# A nanobody against an NlpC/P60 domain

A tryptophan, flanked in its strand by an arginine and a glutamine, was the landmark of this site on an NlpC/P60 domain-containing protein from Verrucomicrobiota. The binder was a 115-residue nanobody, numbered sequentially along its chain rather than by an antibody scheme. All structures and changes in binding were computed predictions, and none was checked by measurement.

Target sequence: MNAPVSVQRAIWAANQLRTKPYRFGGGHKTFHDNAYDCSGTVSYALAGAGLVSVPLSSKEFRAFGSRGPGKWITVYARNGHTFAIIAGLRLDTTSPHNPSRRWAPRWQPTERTPRGFEARHPFGL

Starting nanobody: QVQLQESGGGLVQPGGSLRLSCAASGSVSSILMTGWYRQPPGKQREWVATILSTGYVFYADSVKGRFAISRDNAKNTVYLQMNDLKPEDTAVYYCNAITSDEDSWGQGTQVTVSS

Predicted starting complex, target first:
């Protein structure tokens, strides 16, 4: 199955963050930082795909793109947290099933309930 | 932990084909994506192709239409079918597996395309 090139680029961008630690406010002054928070992580991946031009906060992601889940990319946002589903894989900085794990940008299975999150997707994706 | 073993490299003439294998063992159910990378002589390692656990595949522009990545879940093995090989495809080919916590790399297999 072939996904759009923008989805490939989002995954490539996210893969660059997997060695970075979590930091509140990380990735928000510019896209290139030494540490990333939840929305900074999602912003970086979307910027790699050309889908955002500036980093967005979790609050701003609640109004991102079109309402509802996307075919390829869904951003789940609430005040205080954001994660994304990209090509069926979860990009997230926290692990709600194991809250003792160190926070950091990670790929994870799509086993996080979206309760309390607004679902958004880039136009056309 | 995930362990990876590549195989299938060798010497082939231009225009020929090879199939590389990347056999995974250990915590194989934790693999979220598997990729092929290559390091040409004297150059930096470069990405070639990726397959996600969800089945989606991606290719570098230089190999699109010539290479195909696939997975056999029963054997826990990812393949790279390489067709229409060119001298610039000469490299050590590595597979990589990404889990939530860590990356794993194989030892590499040499592919040489020469007349």

That tryptophan was target W107, which met the binder's CDR1 and CDR3 loops. CDR2 lay against the target's N-terminus, a helix carrying Q8 and I11, and the A87–L89 stretch. Each candidate was made from the incumbent, the best design so far, and compared with it.

## Contacts with the helix and the W107 strand

The first candidate combined F58->N in CDR2 with S100->F in CDR3, which seemed to leave predicted affinity far lower. Binder F58 had rested against target A3, Q8 and I11, while S100 had hydrogen-bonded with R106 and W107. The variant could not be placed reliably, so either the lost hydrophobic surface or the added bulk could have been responsible.

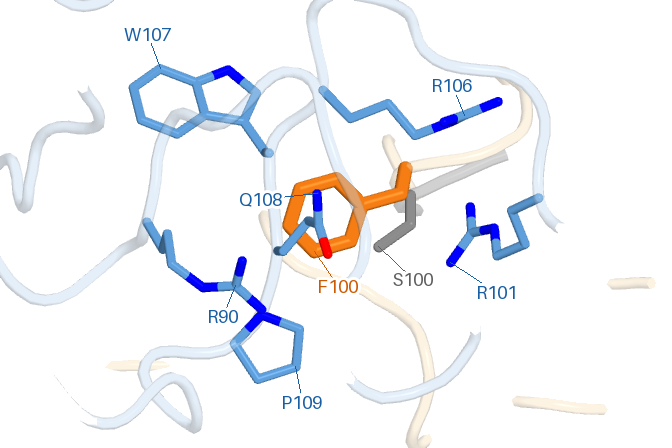
S100->F laid onto the earlier pose near target R106, W107 and Q108, with the old side chain gray, the new one orange and target residues blue. Dashes in these pictures mark polar contacts in a single prediction; the text counts only contacts that most of the models share.

The I98->Y variant, altered in CDR3, was predicted to be a weaker binder than the incumbent. Isoleucine had leaned on target R18. Tyrosine kept that contact, reached W107 and hydrogen-bonded to its backbone. These apparent gains did not explain the result.

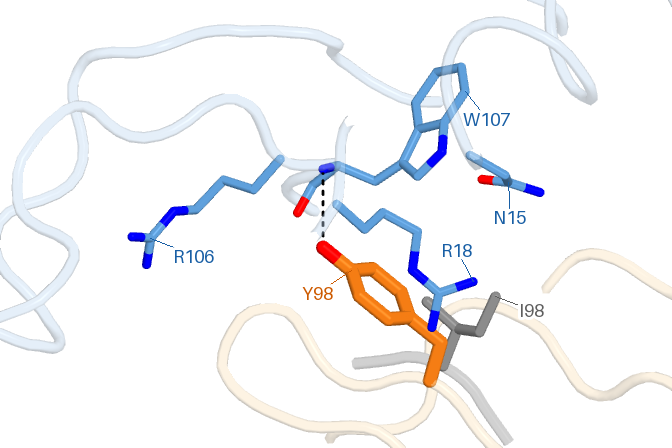
I98->Y beside target N15, R18, R106 and W107.

## CDR2 and the A87–L89 stretch

With L52->F, S53->Y and Y56->D in CDR2, the binder was predicted to underperform the incumbent by a wide margin. Binder L52 had touched target L89, S53 had grazed it, and Y56 had covered M1, W72 and A87. No trustworthy pose emerged. Crowding by the new rings and a charge on a nonpolar patch were both plausible causes.

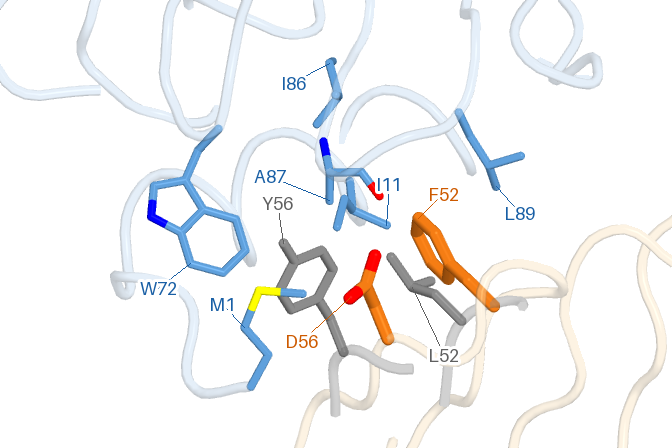
L52->F and Y56->D among target M1, I11, W72, A87 and L89.

For T54->S with G55->Y, also in CDR2, the computed effect on binding was strongly unfavorable. Binder T54 had hydrogen-bonded to the backbone of target A87 and nestled against G88 and L89, while G55 only brushed M1. The variant's placement was uncertain. Serine retained a hydroxyl but lacked the methyl group, and replacing glycine may have strained the loop.

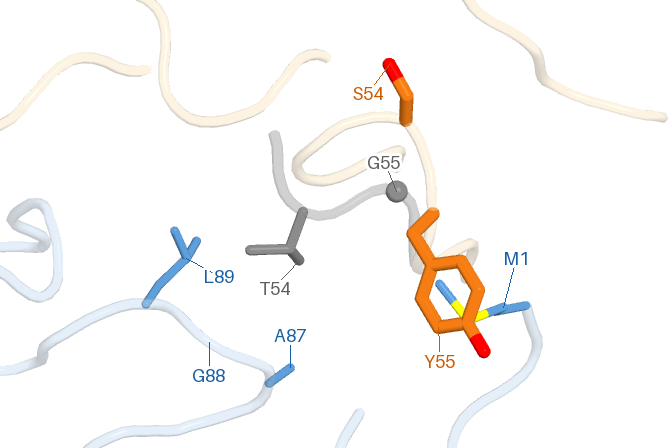
T54->S and G55->Y laid onto the earlier pose beside target M1, A87, G88 and L89.

It appeared that T54->R and Y59->F in CDR2, with D103->G in CDR3, left predicted affinity much lower. Arginine still touched target G88 but lost the A87 hydrogen bond and the L89 contact. Position 59 lost its faint touch on Q8, and glycine gave up the salt bridge to R18. Binder L32 also slipped off target Q108 and P109. New contacts elsewhere, with V7, Q8 and I11, evidently did not compensate.

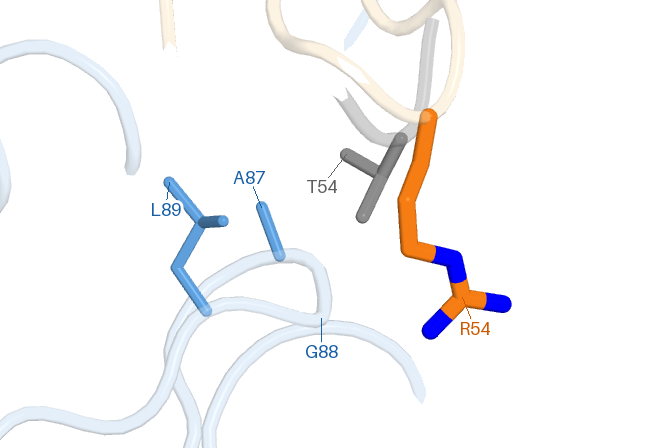
T54->R next to target A87, G88 and L89.

The variant with L52->F and Y56->F in CDR2 and D101->T in CDR3 was modelled as a far weaker binder. Binder F52 spread beyond target L89 to I11, A87 and W107, and F56 kept the tyrosine's partners. Threonine traded salt bridges with target R101 and R106 for a contact with N98, and binder S100 lost its bond to W107. These polar losses may have outweighed the extra packing, though F52 could also have been too large.

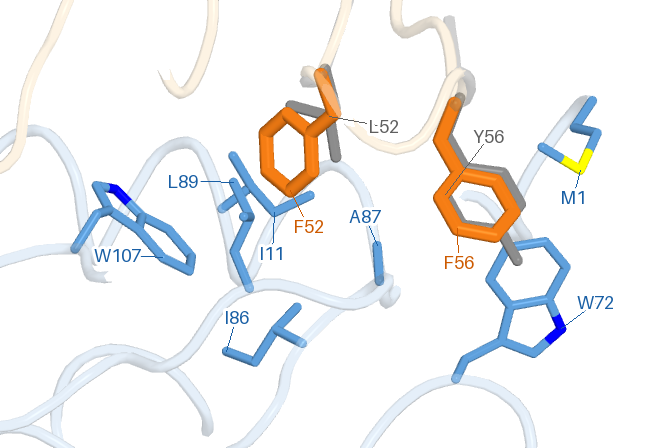
L52->F and Y56->F among target M1, I11, W72, A87, L89 and W107.

## The hydrophobic contacts and their borders

With L32->K alone in CDR1, the binder was expected to fall far short of the incumbent. Leucine had sat against target W107, Q108 and P109, and lysine yielded no dependable pose. The likely reason was that a compact nonpolar group suited the tryptophan and proline rings, whereas a charged one would have had to shed water to fit there.

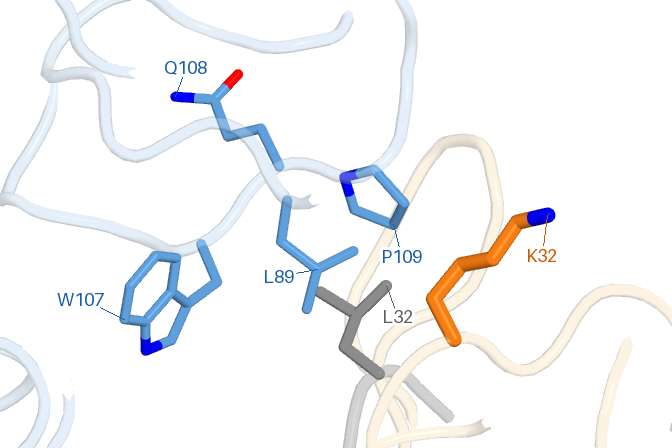
L32->K beside target L89, W107, Q108 and P109.

Pairing F58->I with I98->Y had a favorable predicted effect on binding, and this candidate became the incumbent. Binder I58 released target A3 but held Q8 and I11, and L52 now reached I11 too. Y98 again touched R18 and W107 and bonded to the W107 backbone. Because I98->Y alone had fared worse, F58->I made the difference between those two candidates. Perhaps the smaller, branched side chain let CDR2 settle against the helix.

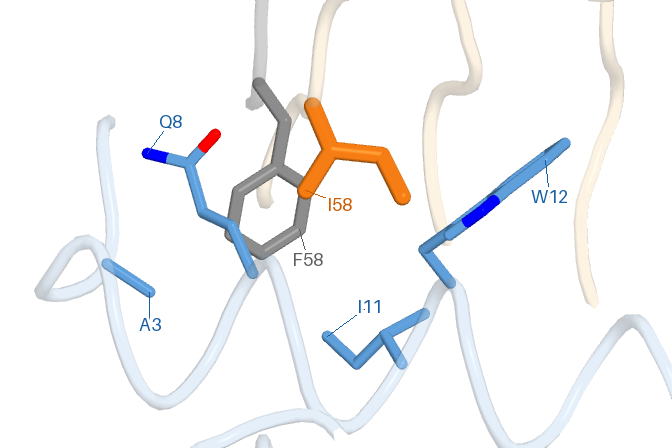
F58->I against target A3, Q8, I11 and W12.

T54->M with Y98->W seemed to leave computed affinity far lower. Methionine, which had no hydroxyl, lost the bond to target A87 and only skimmed A87 and G88. Tryptophan touched N15 as well as R18 and W107 but lacked the bond to the W107 backbone. Both positions had surrendered a hydrogen bond for bulk, so neither could be singled out.

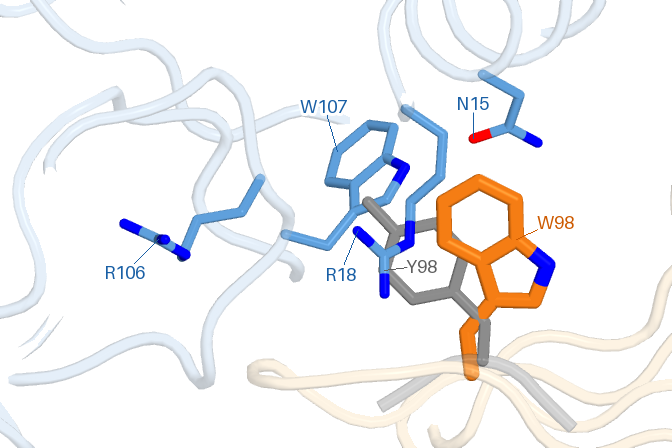
Y98->W near target N15, R18, R106 and W107.

The L52->S variant was predicted to bind far more weakly than the incumbent. Leucine had spanned target I11 and L89, whereas serine scarcely reached A87 and L89. Binder M33 picked up contacts with I11 and L89 without rescuing the design. This single mutation suggested that the space between those aliphatic residues needed a sizeable nonpolar side chain.

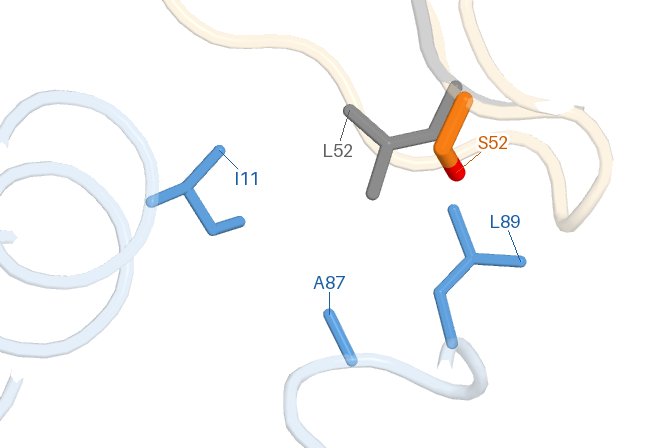
L52->S among target I11, A87 and L89.

With L52->M, G55->I and I58->M in CDR2, the modelled binder underperformed the incumbent. Both methionines kept the old partners, with M52 adding target A87 and M58 adding A3. Binder I55 and V57 formed backbone bonds with target M1 and A3, respectively. However, binder T54, although unmutated, lost its hold on A87, G88 and L89. The loop appeared to have shifted toward the target's N-terminus at the expense of a better anchor.

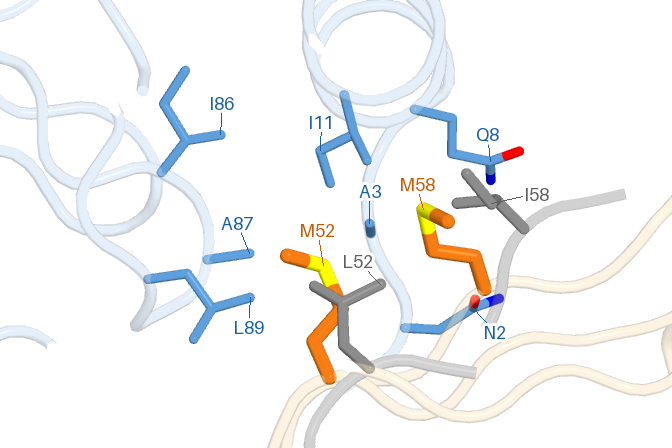
I58->M and L52->M near target A3, Q8, I11, A87 and L89.

For L32->K with G55->I and Y59->T, the predicted effect was strongly unfavorable. Binder G55 had only brushed target M1, and Y59 had brushed N2 and Q8, whereas L32 had lain against W107, Q108 and P109. No convincing complex was obtained. Lysine had done the same on its own, so this candidate revealed little about the other mutations.

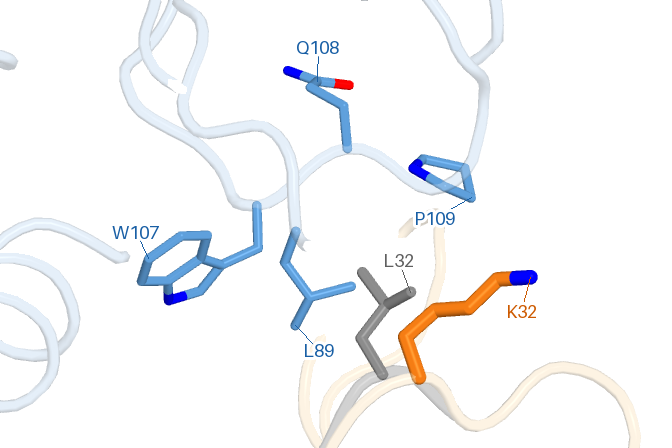
L32->K near target L89, W107, Q108 and P109.

## CDR3 and the target's N-terminus

It seemed that Y98->L with D101->E, both in CDR3, left predicted affinity lower. Leucine still touched target R18 and W107 but had no hydroxyl to offer the W107 backbone. Glutamate preserved the salt bridge with target R101, though the backbone bond from binder position 101 to R18 disappeared. Either lost bond might have mattered.

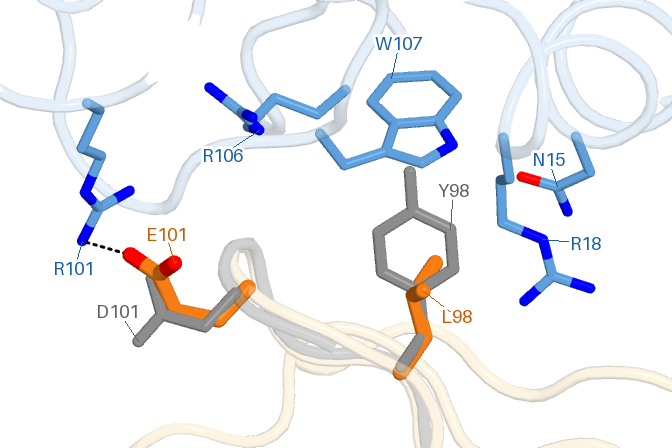
Y98->L and D101->E among target R18, R101, R106 and W107.

The variant carrying V57->T, I58->F and Y98->I was computed to be a weaker binder. Threonine exchanged a backbone bond with target M1 for a hydrogen bond to N2. The other mutations restored the starting residues: F58 regained target A3, and I98 kept R18 but lost W107. Binder L52 lost I11, which M33 touched instead. Undoing the earlier gain was the simplest explanation, although threonine's share was unknown.

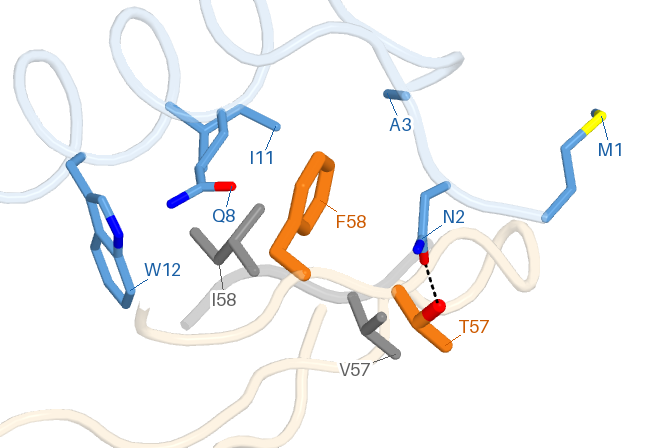
I58->F and V57->T beside target M1, N2, A3, Q8 and I11.

With S100->P in CDR3, the binder was predicted to outperform the incumbent, and replaced it. Proline kept serine's backbone bond to target R106. Around it, binder T99 gained a backbone bond to R106, D103 gained a salt bridge to R106, and D101 moved from target R101 to H97. Since proline restricts backbone rotation, it may have held the loop in a shape suited to R106.

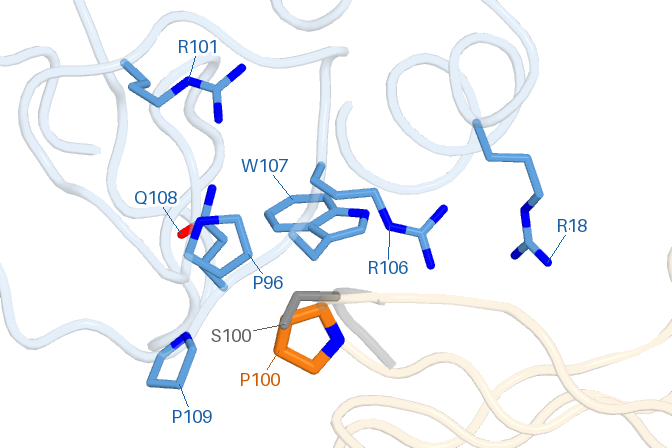
S100->P near target P96, R106, W107 and Q108.

For Y56->F and V57->Y in CDR2 with D101->E in CDR3, the modelled effect was favorable, and all were carried forward. Binder F56 added target N2 and A3 to the existing contacts with M1, W72 and A87. Y57 lay against N2 and made a backbone bond there, replacing valine's bond with M1. Glutamate held target H97 as aspartate had. Fuller coverage of the N-terminus was a plausible reason, but no mutation was isolated, and both Y56->F and D101->E had appeared in poorer candidates.

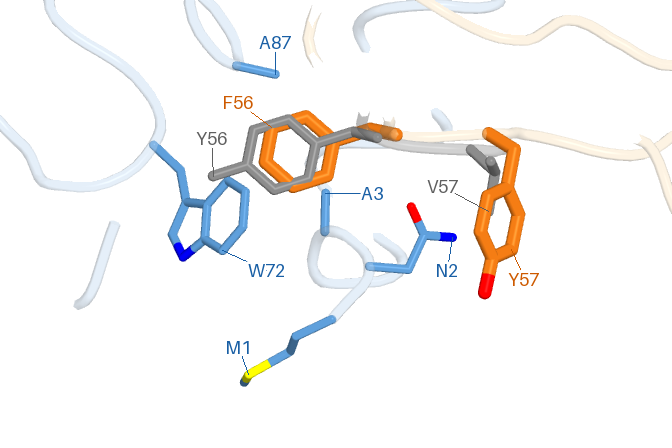
Y56->F and V57->Y against target M1, N2, A3, W72 and A87.

Y98->I alone appeared to leave predicted affinity lower. Isoleucine retained target R18 and W107 but lost the R106 contact and the bond to the W107 backbone, while binder M33 gained I11 and L89. Tyrosine was thus preferred here, although isoleucine had been preferred in the starting design. Its value apparently depended on the rest of the binder, possibly on position 58.

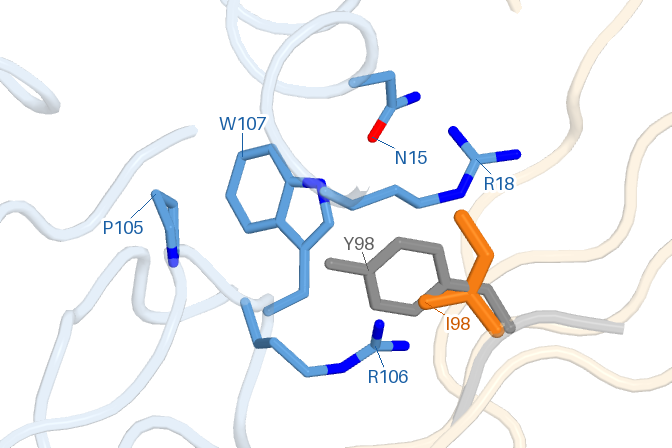
Y98->I beside target R18, R106 and W107.

The variant with L52->V in CDR2 and T99->A in CDR3 was predicted to bind more weakly than the incumbent. The shorter valine kept target L89 but no longer reached I11. Alanine preserved the backbone bond to R106, binder Y98 added a hydrogen bond to R106, and E101 touched target P96. The shortening at position 52 was the likelier cause, echoing the serine result, though it was not tested alone.

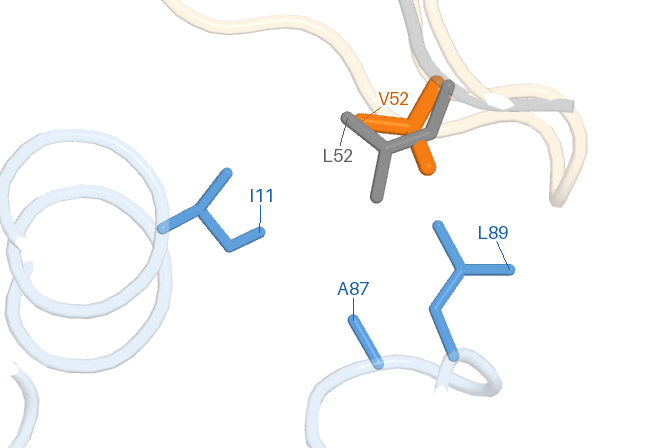
L52->V among target I11, A87 and L89.

## What the target wanted from a binder

The best design overall carried Y56->F, V57->Y, F58->I, I98->Y, S100->P and D101->E. It was predicted to bind far better than the starting nanobody, and its interface was modelled with confidence.

Final nanobody: QVQLQESGGGLVQPGGSLRLSCAASGSVSSILMTGWYRQPPGKQREWVATILSTGFYIYADSVKGRFAISRDNAKNTVYLQMNDLKPEDTAVYYCNAYTPEEDSWGQGTQVTVSS

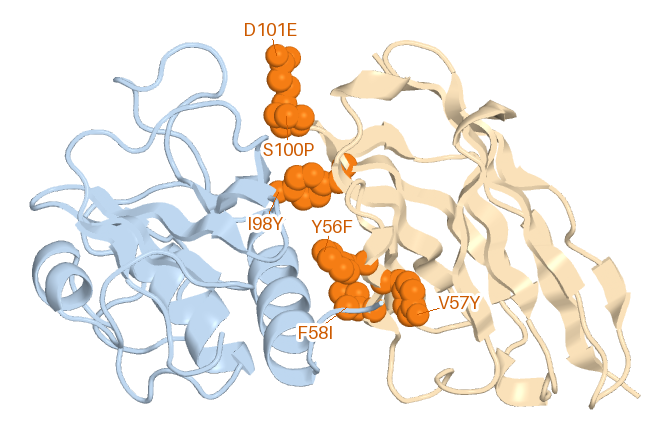
The final complex, with the target pale blue, the binder pale orange and side chains that differ from the start as orange spheres.

The predictions favored medium-sized aliphatic side chains on the hydrophobic surface: binder L32 against target W107 and P109, L52 between I11 and L89, and I58 against Q8, I11 and W12. At the target's N-terminus they favored aromatic F56 and Y57, though only as part of a combined change. Binder T54 seemed to anchor CDR2 to the A87 backbone, and every candidate that lost this bond fared worse, always with other mutations present.

In CDR3, the predictions favored proline at 100, with the neighboring backbone bonded to target R106, and tyrosine at 98 reaching the W107 backbone, a preference seen only alongside I58. The best design also kept acidic side chains, with binder E101 facing target H97 and D103 bridging R18 and R106.

The clearest things to avoid were lysine at binder position 32 and a small polar residue at 52. More tentatively, the predictions argued against replacing T54 or G55, or removing the CDR3 acids. Extra contacts were a poor guide by themselves, since several candidates gained them and were still predicted to bind more weakly.